Side chain changes in a minibinder against the endoribonuclease YbeY

The target was YbeY from Candidatus Moranbacteria: MKIEIDFNDSEKSGIKKAFLLQVAKKTLAQKDFAFLKNKNISISFAMVTEKEITRLNAIYRRKKTATDVLSFCEYKNQKELNEAGDKNVYLGEVIACYNYIAKYAKQEKKNVKQELAEIITHGVLHLLGFRHSKKMFAIQKEVSNKYYGSE

The starting design was this 92-residue minibinder: MSSSLAELLELLAEFLRQMAPVFERRRRRAEASGSSAEFTAEERKVFRDARENLREQMKKRGFSEEIIDLVGSVVHQVDILMVGKPYARDDR

The two are predicted to dock like this:
């Protein structure tokens, strides 16, 4: 499995492309995604301002508030993703707001790096066809807590 | 292989040429129905293929990772239009 990402850091968060790639690799390494092992996977990431993510949330979800992450998924479920015959598989884009995430982590007395890893994992799992479920959250916890939260 | 502005413009023109009929077909469906229309799975595949070809051709021609990422961010607006409503953590 080859994994590539694009990263646009328009809010100048200082988040490294390598960090996002590591989170994506750890997420895709879960046994649930073994059906992708012979594919070239690509994912787009963006870090945007609170103003921009609020604008996107209003336009696309009809909510006038900021949010931490929006996942624009190329595939609606794992069945559609599994039926993609192409070797090159673009999963979509995860758009996050680092400033919003960092403020939330500070308020909740959480490690900012762990919170970011959890949120990015959540976004990638949506791109992989998950909806909110016990299984999705179990994977999210395993990826984010085991490798980032206990460091 | 050297990269240049002319080479970039050739690649972007090809991308737009591939995408123009996709947007036109969707526009015609929206007019016929009297409401907005979603892009079909086949139309999303045309976009995915065109974007991957653009990215791959930029790599082959030696464009820097920075320029490839910048073009990717410009193509981002097309991706959002093609996909529609996103998922968020607060959807519960």
């Amino acid at each position: 499995m080859k994994i590539e990402i694009d990263f646009n850091d328009s809010e100048k968060s200082g988040i490294k492309k390598a960090f996002l790639l590591q989170v994506a690799k750890k997420t895709l390494a879960q046994k649930d995604f073994a059906f992708l092992k012979n594919k070239n996977i690509s994912i787009s990431f963006a870090m945007v301002t609170e103003k921009e993510i609020t604008r996107l949330n209003a336009i696309y979800r009809r909510k006038k508030t900021a949010t931490d992450v929006l996942s624009f998924c190329e595939y609606k479920n794992q069945k559609e993703l599994n039926e993609a015959g192409d070797k090159n598989v673009y999963l979509g884009e995860v758009i996050a707001c680092y400033n919003y995430i960092a403020k939330y982590a500070k308020q909740e007395k959480k490690n900012v790096k762990q919170e970011l890893a959890e949120i990015i994992t959540h976004g990638v799992l949506h791109l992989l066809g998950f909806r909110h479920s016990k299984k999705m959250f179990a994977i999210q916890k395993e990826v984010s807590n085991k490798y980032y939260g206990s460091e | 292989m050297s990269s240049s502005l002319a080479e970039l413009l050739e690649l972007l023109a090809e991308f737009l040429r591939q995408m123009a009929p996709v947007f036109e077909r969707r526009r015609r469906r929206a007019e016929a129905s009297g409401s907005s229309a979603e892009f079909t799975a086949e139309e999303r595949k045309v976009f995915r293929d065109a974007r991957e070809n653009l990215r791959e051709q930029m790599k082959k021609r030696g464009f820097s990772e920075e320029i490839i990422d910048l073009v990717g961010s410009v193509v981002h607006q097309v991706d959002i239009l093609m996909v529609g409503k996103p998922y968020a953590r607060d959807d519960r």

The site on YbeY ran from a stretch of strands carrying acidic and polar side chains (E4, D6, N8, S44, E93), past Y60, F72 and the E74 loop, to a patch around I119, H122 and F137. Every structure and outcome here reflects a computed view of the interface, and none was measured in a lab. The starting design, which served as the first working design, could not be placed on the target with confidence, so its residues had no contacts to go on.

The first mutant was R48W, which swapped a positive charge in the binder's helix 2 for a large aromatic ring. It was predicted to be a worse binder than the working design. Its placement was also uncertain, leaving the drop unexplained.

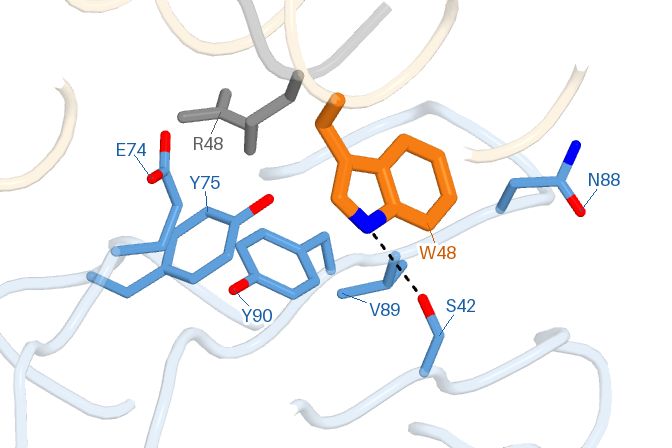
R48W near target E74, Y75 and Y90, with the old side chain in gray, the new one in orange and target residues in blue. Each close-up shows one of several predicted models, with close polar atoms joined by dashes; only those that persist from model to model count as bonds in the text.

D69E+P86E+A88R lengthened an acid in helix 3 and put two charges into the binder's tail, the loop after that helix. Predicted affinity turned out lower. No reliable complex emerged, and the three changes could not be separated.

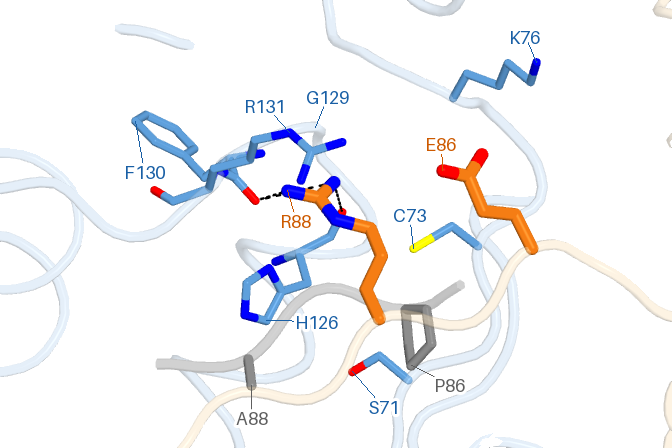
A88R and P86E near target S71, C73 and R131, with the old binder laid onto the new pose.

G84M replaced a flexible glycine in the tail with a long hydrophobic side chain. In the model, this made the binder less potent. Glycine allows backbone turns that other residues resist, but there was no settled pose to confirm that as the cause.

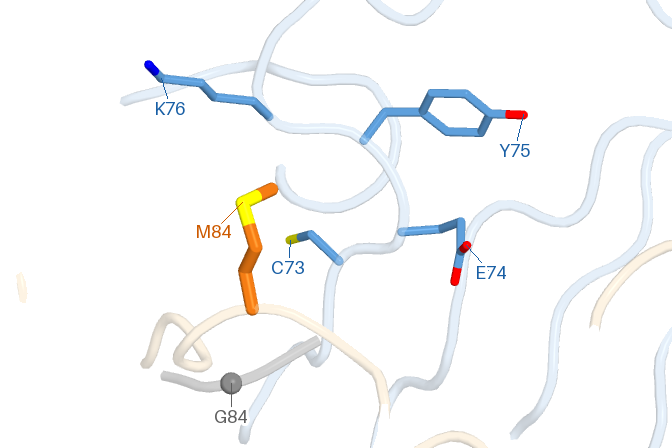
G84M beside target C73, E74, Y75 and K76.

A88E put an acid in place of a small alanine in the tail. This mutant was computed to bind worse than the working design, again without a dependable placement.

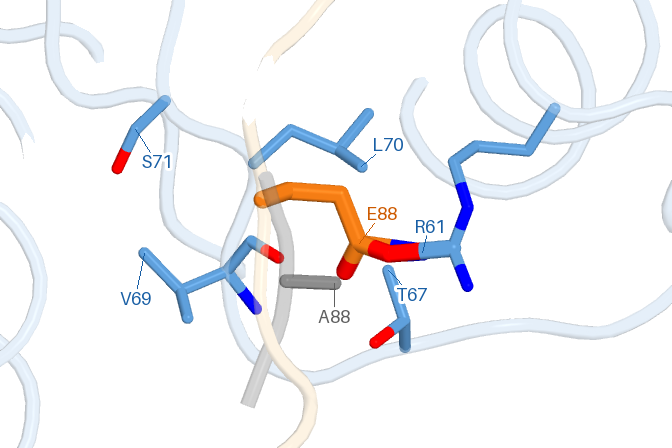
A88E near target R61, T67 and L70.

R51E reversed a charge on helix 2. Modelled affinity fell. The pose stayed unresolved, though an added acid would plausibly suit this acid-rich site poorly.

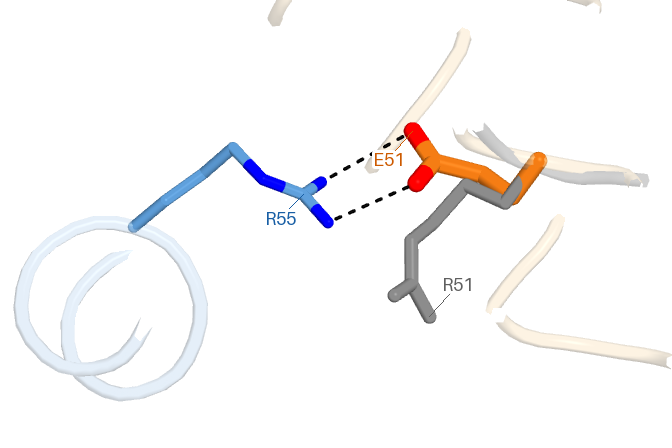
R51E and the target's R55, with the old binder laid onto the new pose.

R55E made the same reversal one turn further along the binder's helix. It was expected to weaken binding. Charge may have mattered here too, but there were no trustworthy contacts to check.

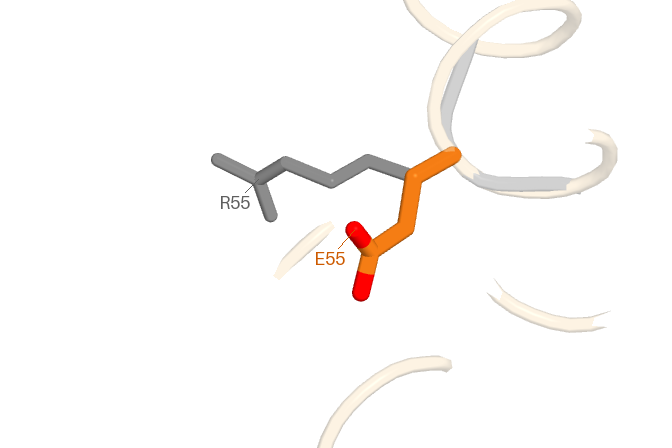
R55E, with the old binder laid onto the new pose and no target residue close enough to draw.

D91S removed an acid near the binder's C terminus. The mutant was predicted to be about as good a binder as the working design. It had no clear position on the target either, and was not kept.

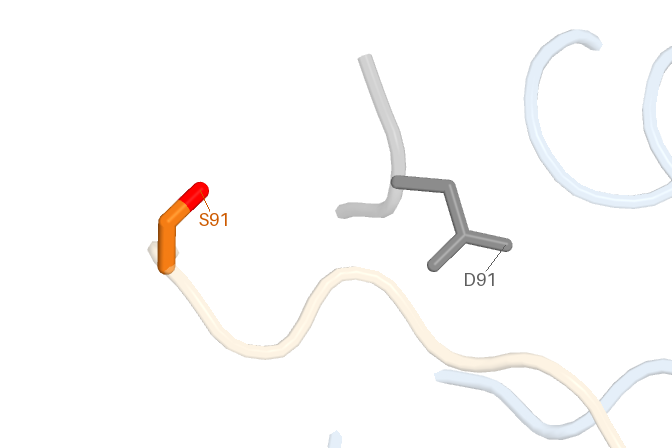
D91S, with the old binder laid onto the new pose and no target residue in drawing range.

R44H exchanged a helix 2 arginine for a shorter, mostly neutral histidine. Computed affinity came out lower, with the complex too uncertain to say why.

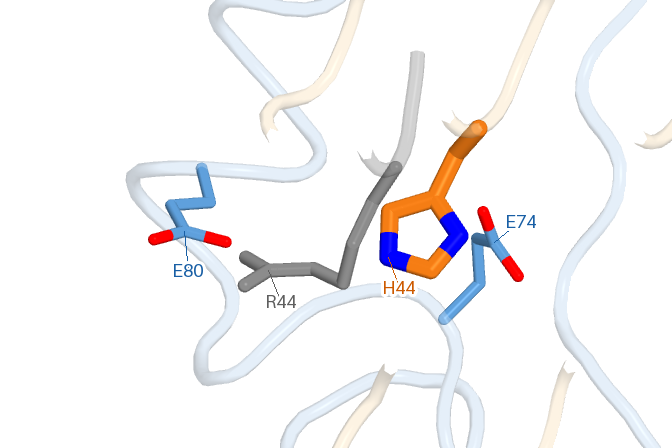
R44H beside target E74 and E80.

R51Y+E52M+P86S removed two charges from helix 2 and a rigid proline from the tail. Together they left the binder less potent in the prediction. Nothing singled out one change, and the starting sequence remained the working design.

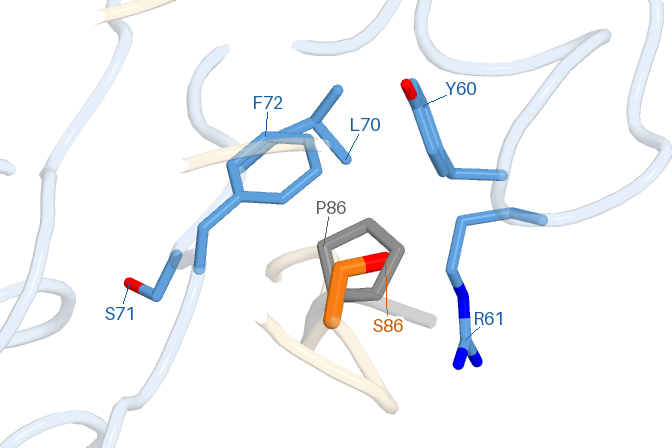
P86S near target Y60, R61, L70 and F72.

H76R replaced a histidine on helix 3 with a longer, positively charged arginine. This mutant was predicted to be a far better binder, and it became the working design. The binder now had a well-defined pose, in which R76 formed salt bridges with target D6 and E93. It also hydrogen bonded to N8, S44 and the backbone of F45, and lay against N8, A46, E93 and I95. Arginine can reach across a sheet and donate hydrogen bonds in several directions, so it probably anchored the helix on these polar strands in a way histidine could not.

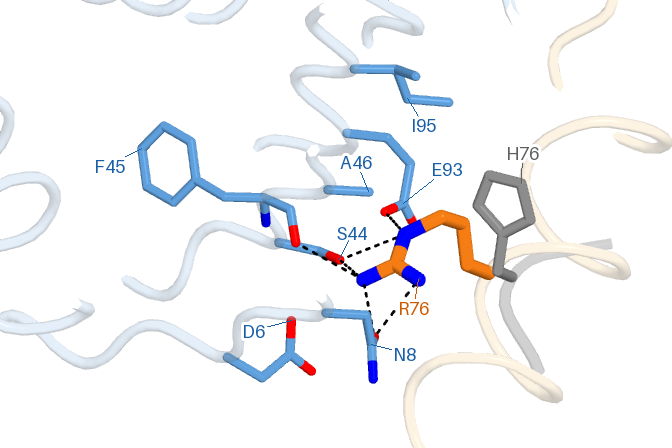
H76R among target D6, N8, S44 and E93.

With R76 carried forward, R51I changed a helix 2 arginine that paired with target D6, hydrogen bonded to S42 and rested on Y90. Predicted affinity turned out far lower, and the defined pose was lost. Isoleucine is short and nonpolar, so it likely could not replace the link to D6. The earlier glutamate and tyrosine mutants at this position had also given up the positive charge.

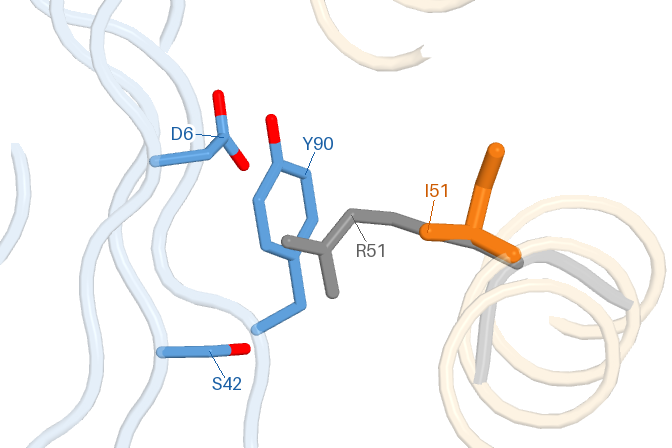
R51I beside target D6, S42 and Y90.

P86Y+Y87H+D90Y altered three tail residues. P86 had nestled against target Y60, R61, L70 and F72. Y87 had made a backbone-to-backbone hydrogen bond with target S71, contacted C73, H126 and R131, and hydrogen bonded to R131, while D90 had paired with target R61. The set made the binder far less potent in the model, and it no longer docked reliably. Crowding at 86, a smaller ring at 87 or the lost salt bridge could each have contributed.

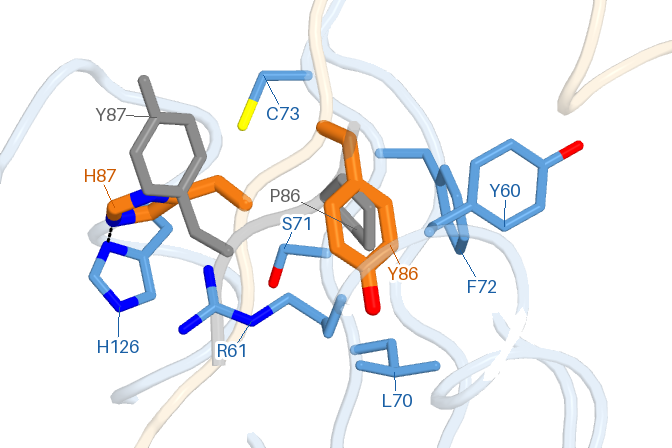
Y87H and P86Y near target Y60, F72, C73 and H126.

A88V added two methyl groups to an alanine that sat against target R61. The mutant was computed to be a far worse binder than the working design, with no stable placement. Such a large effect suggests either little spare room or a loop shape that disfavors a branched residue. Glutamate and arginine, tried here earlier, were also larger than alanine, although arginine came with other changes.

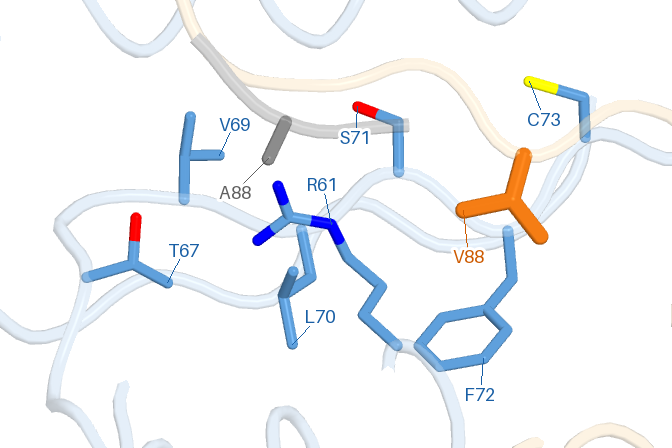
A88V laid onto the earlier design's pose, near target R61, V69 and L70.

In K45H+K59R+L81Q, the two helix 2 lysines had formed salt bridges, K45 with target D86 and K59 with target E4, while L81 on helix 3 had only grazed target Y60. Modelled affinity dropped steeply and the pose became uncertain. Histidine would probably give up the D86 pairing, whereas arginine at 59 kept its charge. A polar residue at 81 might also have disturbed the binder's own packing, but none of the three was tested alone.

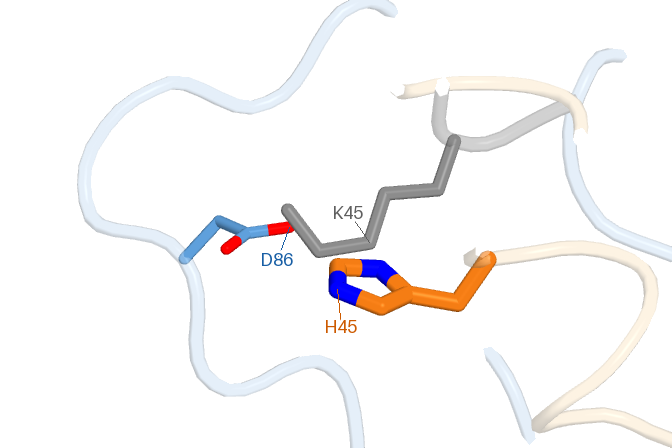
K45H beside target D86.

D79H+R89Y+D91S changed one residue on helix 3 and two in the tail. D79 had hydrogen bonded to target Y90 and touched E93, with its charge close to both E74 and E93. R89 had paired with target D68 and E115 and lain along D68, V69, I119 and H122. D91 had formed a salt bridge with target R61 and a backbone hydrogen bond to H132. The combination was predicted to make the binder more potent, and all three changes entered the working design.

H79 now hydrogen bonded to target E74 and E93 and packed against them and Y90, plausibly turning a repulsion into an attraction. Y89 gave up the salt bridges but settled against target D68, I119, H122 and F137, with hydrogen bonds to E118 and Q140 and a backbone one to H132. S91 made no lasting contact. Elsewhere, binder E38 and R48 gained salt bridges to target K76 and D86 respectively, and binder D69 gained a hydrogen bond to the backbone of target F7. Binder F47, R48 and R51 lost their respective contacts with target E74, Y75 and S42. The new contacts point to 79 and 89 as the likelier sources of the gain, but neither change was isolated, and D91S had been tried alone only before there was a defined pose.

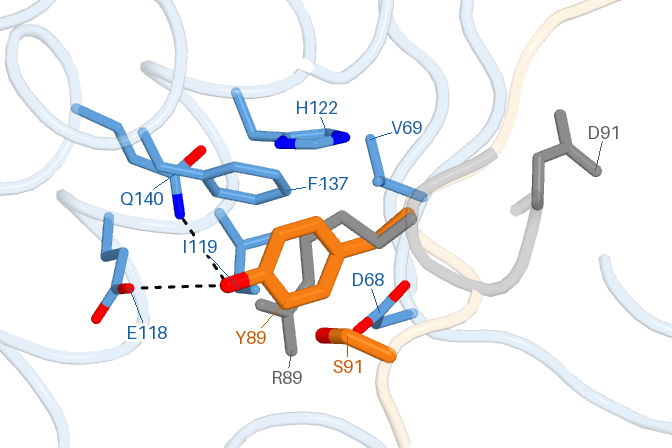
R89Y and D91S, with target D68, E118, I119, H122, F137 and Q140.

R44E+R55S+E65D involved three charged residues on the helices. Binder R44 had paired with target E74 and E80, binder R55 with target D6, and binder E65 with target K17. This mutant was expected to bind far worse than the working design, and it could not be placed with confidence. An acid at 44 would face two target acids, serine at 55 could not form a salt bridge, and aspartate at 65 had less reach. Any of these might have mattered, and the first two echoed the earlier losses with R44H and R55E.

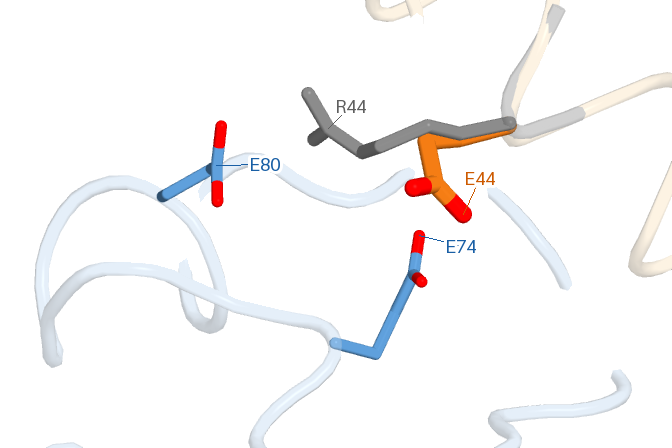
R44E laid onto the earlier design's pose, beside target E74 and E80.

Y89F removed only the hydroxyl from the tail tyrosine, which had hydrogen bonded to target E118 and Q140. Predicted affinity turned out about the same, and the working design kept tyrosine. F89 lost those two bonds but retained the packing against target D68, I119, H122 and F137 and the backbone bond to H132. The ring therefore seemed to matter more than the hydroxyl, perhaps because its hydrogen bonds only repaid the cost of taking it out of water.

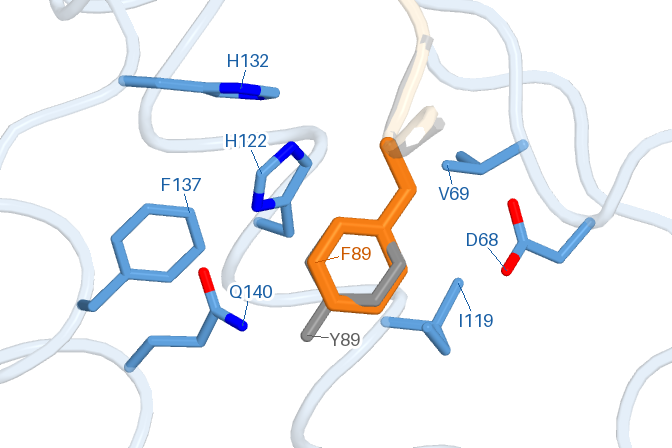
Y89F among target D68, I119, H122, H132 and F137.

R48K+I80N+Y89L touched both helix 2 and helix 3, as well as the tail. R48 had paired with target E74 and D86, I80 had leaned on target Y60, F72 and E93, and Y89 had occupied the patch at target I119, H122 and F137. In the model these changes left the binder far less potent, without a reliable pose. Asparagine would likely be a poor partner for the aromatic rings near 80, leucine lacked a flat ring at 89, and lysine may span two acids less well than arginine. Their separate shares remained unknown.

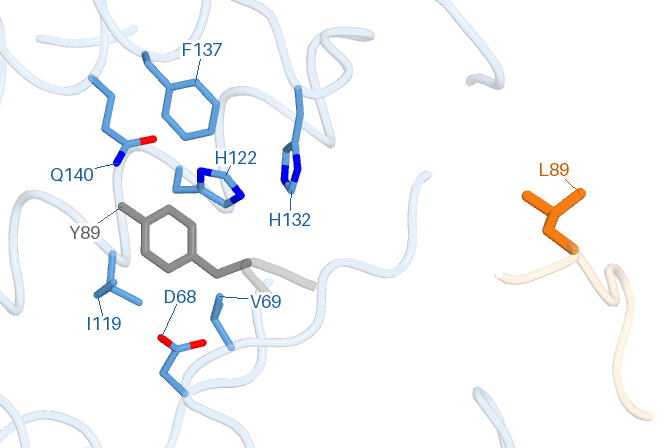
Y89L laid onto the earlier design's pose, near target I119, H122 and F137.

The best design overall was H76R+D79H+R89Y+D91S, predicted to bind far better than the start: MSSSLAELLELLAEFLRQMAPVFERRRRRAEASGSSAEFTAEERKVFRDARENLREQMKKRGFSEEIIDLVGSVVRQVHILMVGKPYAYDSR

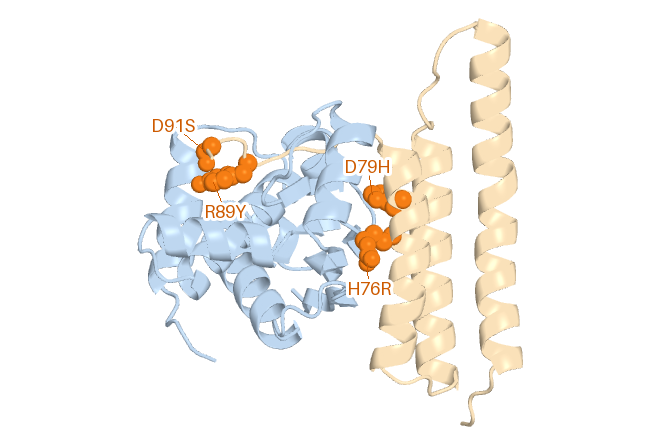
The whole final complex, with the target in pale blue, the binder in pale orange and the side chains that differ from the start as orange spheres.

For this target, the predictions favored a binder that met the acidic strands and loops with long, positive side chains. The clearest cases, each backed by a single change, were arginine at 76, against target N8, S44 and E93, and arginine at 51, against target D6 and Y90. Binder R44, K45, R48, R55 and K59 extended that pattern to target E74, E80, D86, D6 and E4, though their support came from combined changes or uncertain poses. On helix 3, the favored design had a hydrogen bond donor in place of an acid at 79, and a hydrophobic residue at 80 against target Y60 and F72.

In the tail, the predictions favored a small alanine at 88 and an aromatic ring at 89, where tyrosine and phenylalanine served about equally. P86, Y87 and D90 looked worth keeping as a group, while position 91 needed no steady contact. The things to avoid were removing or reversing the positive charges on helix 2, adding bulk at 88 and, less certainly, making 80 polar or dropping the ring at 89.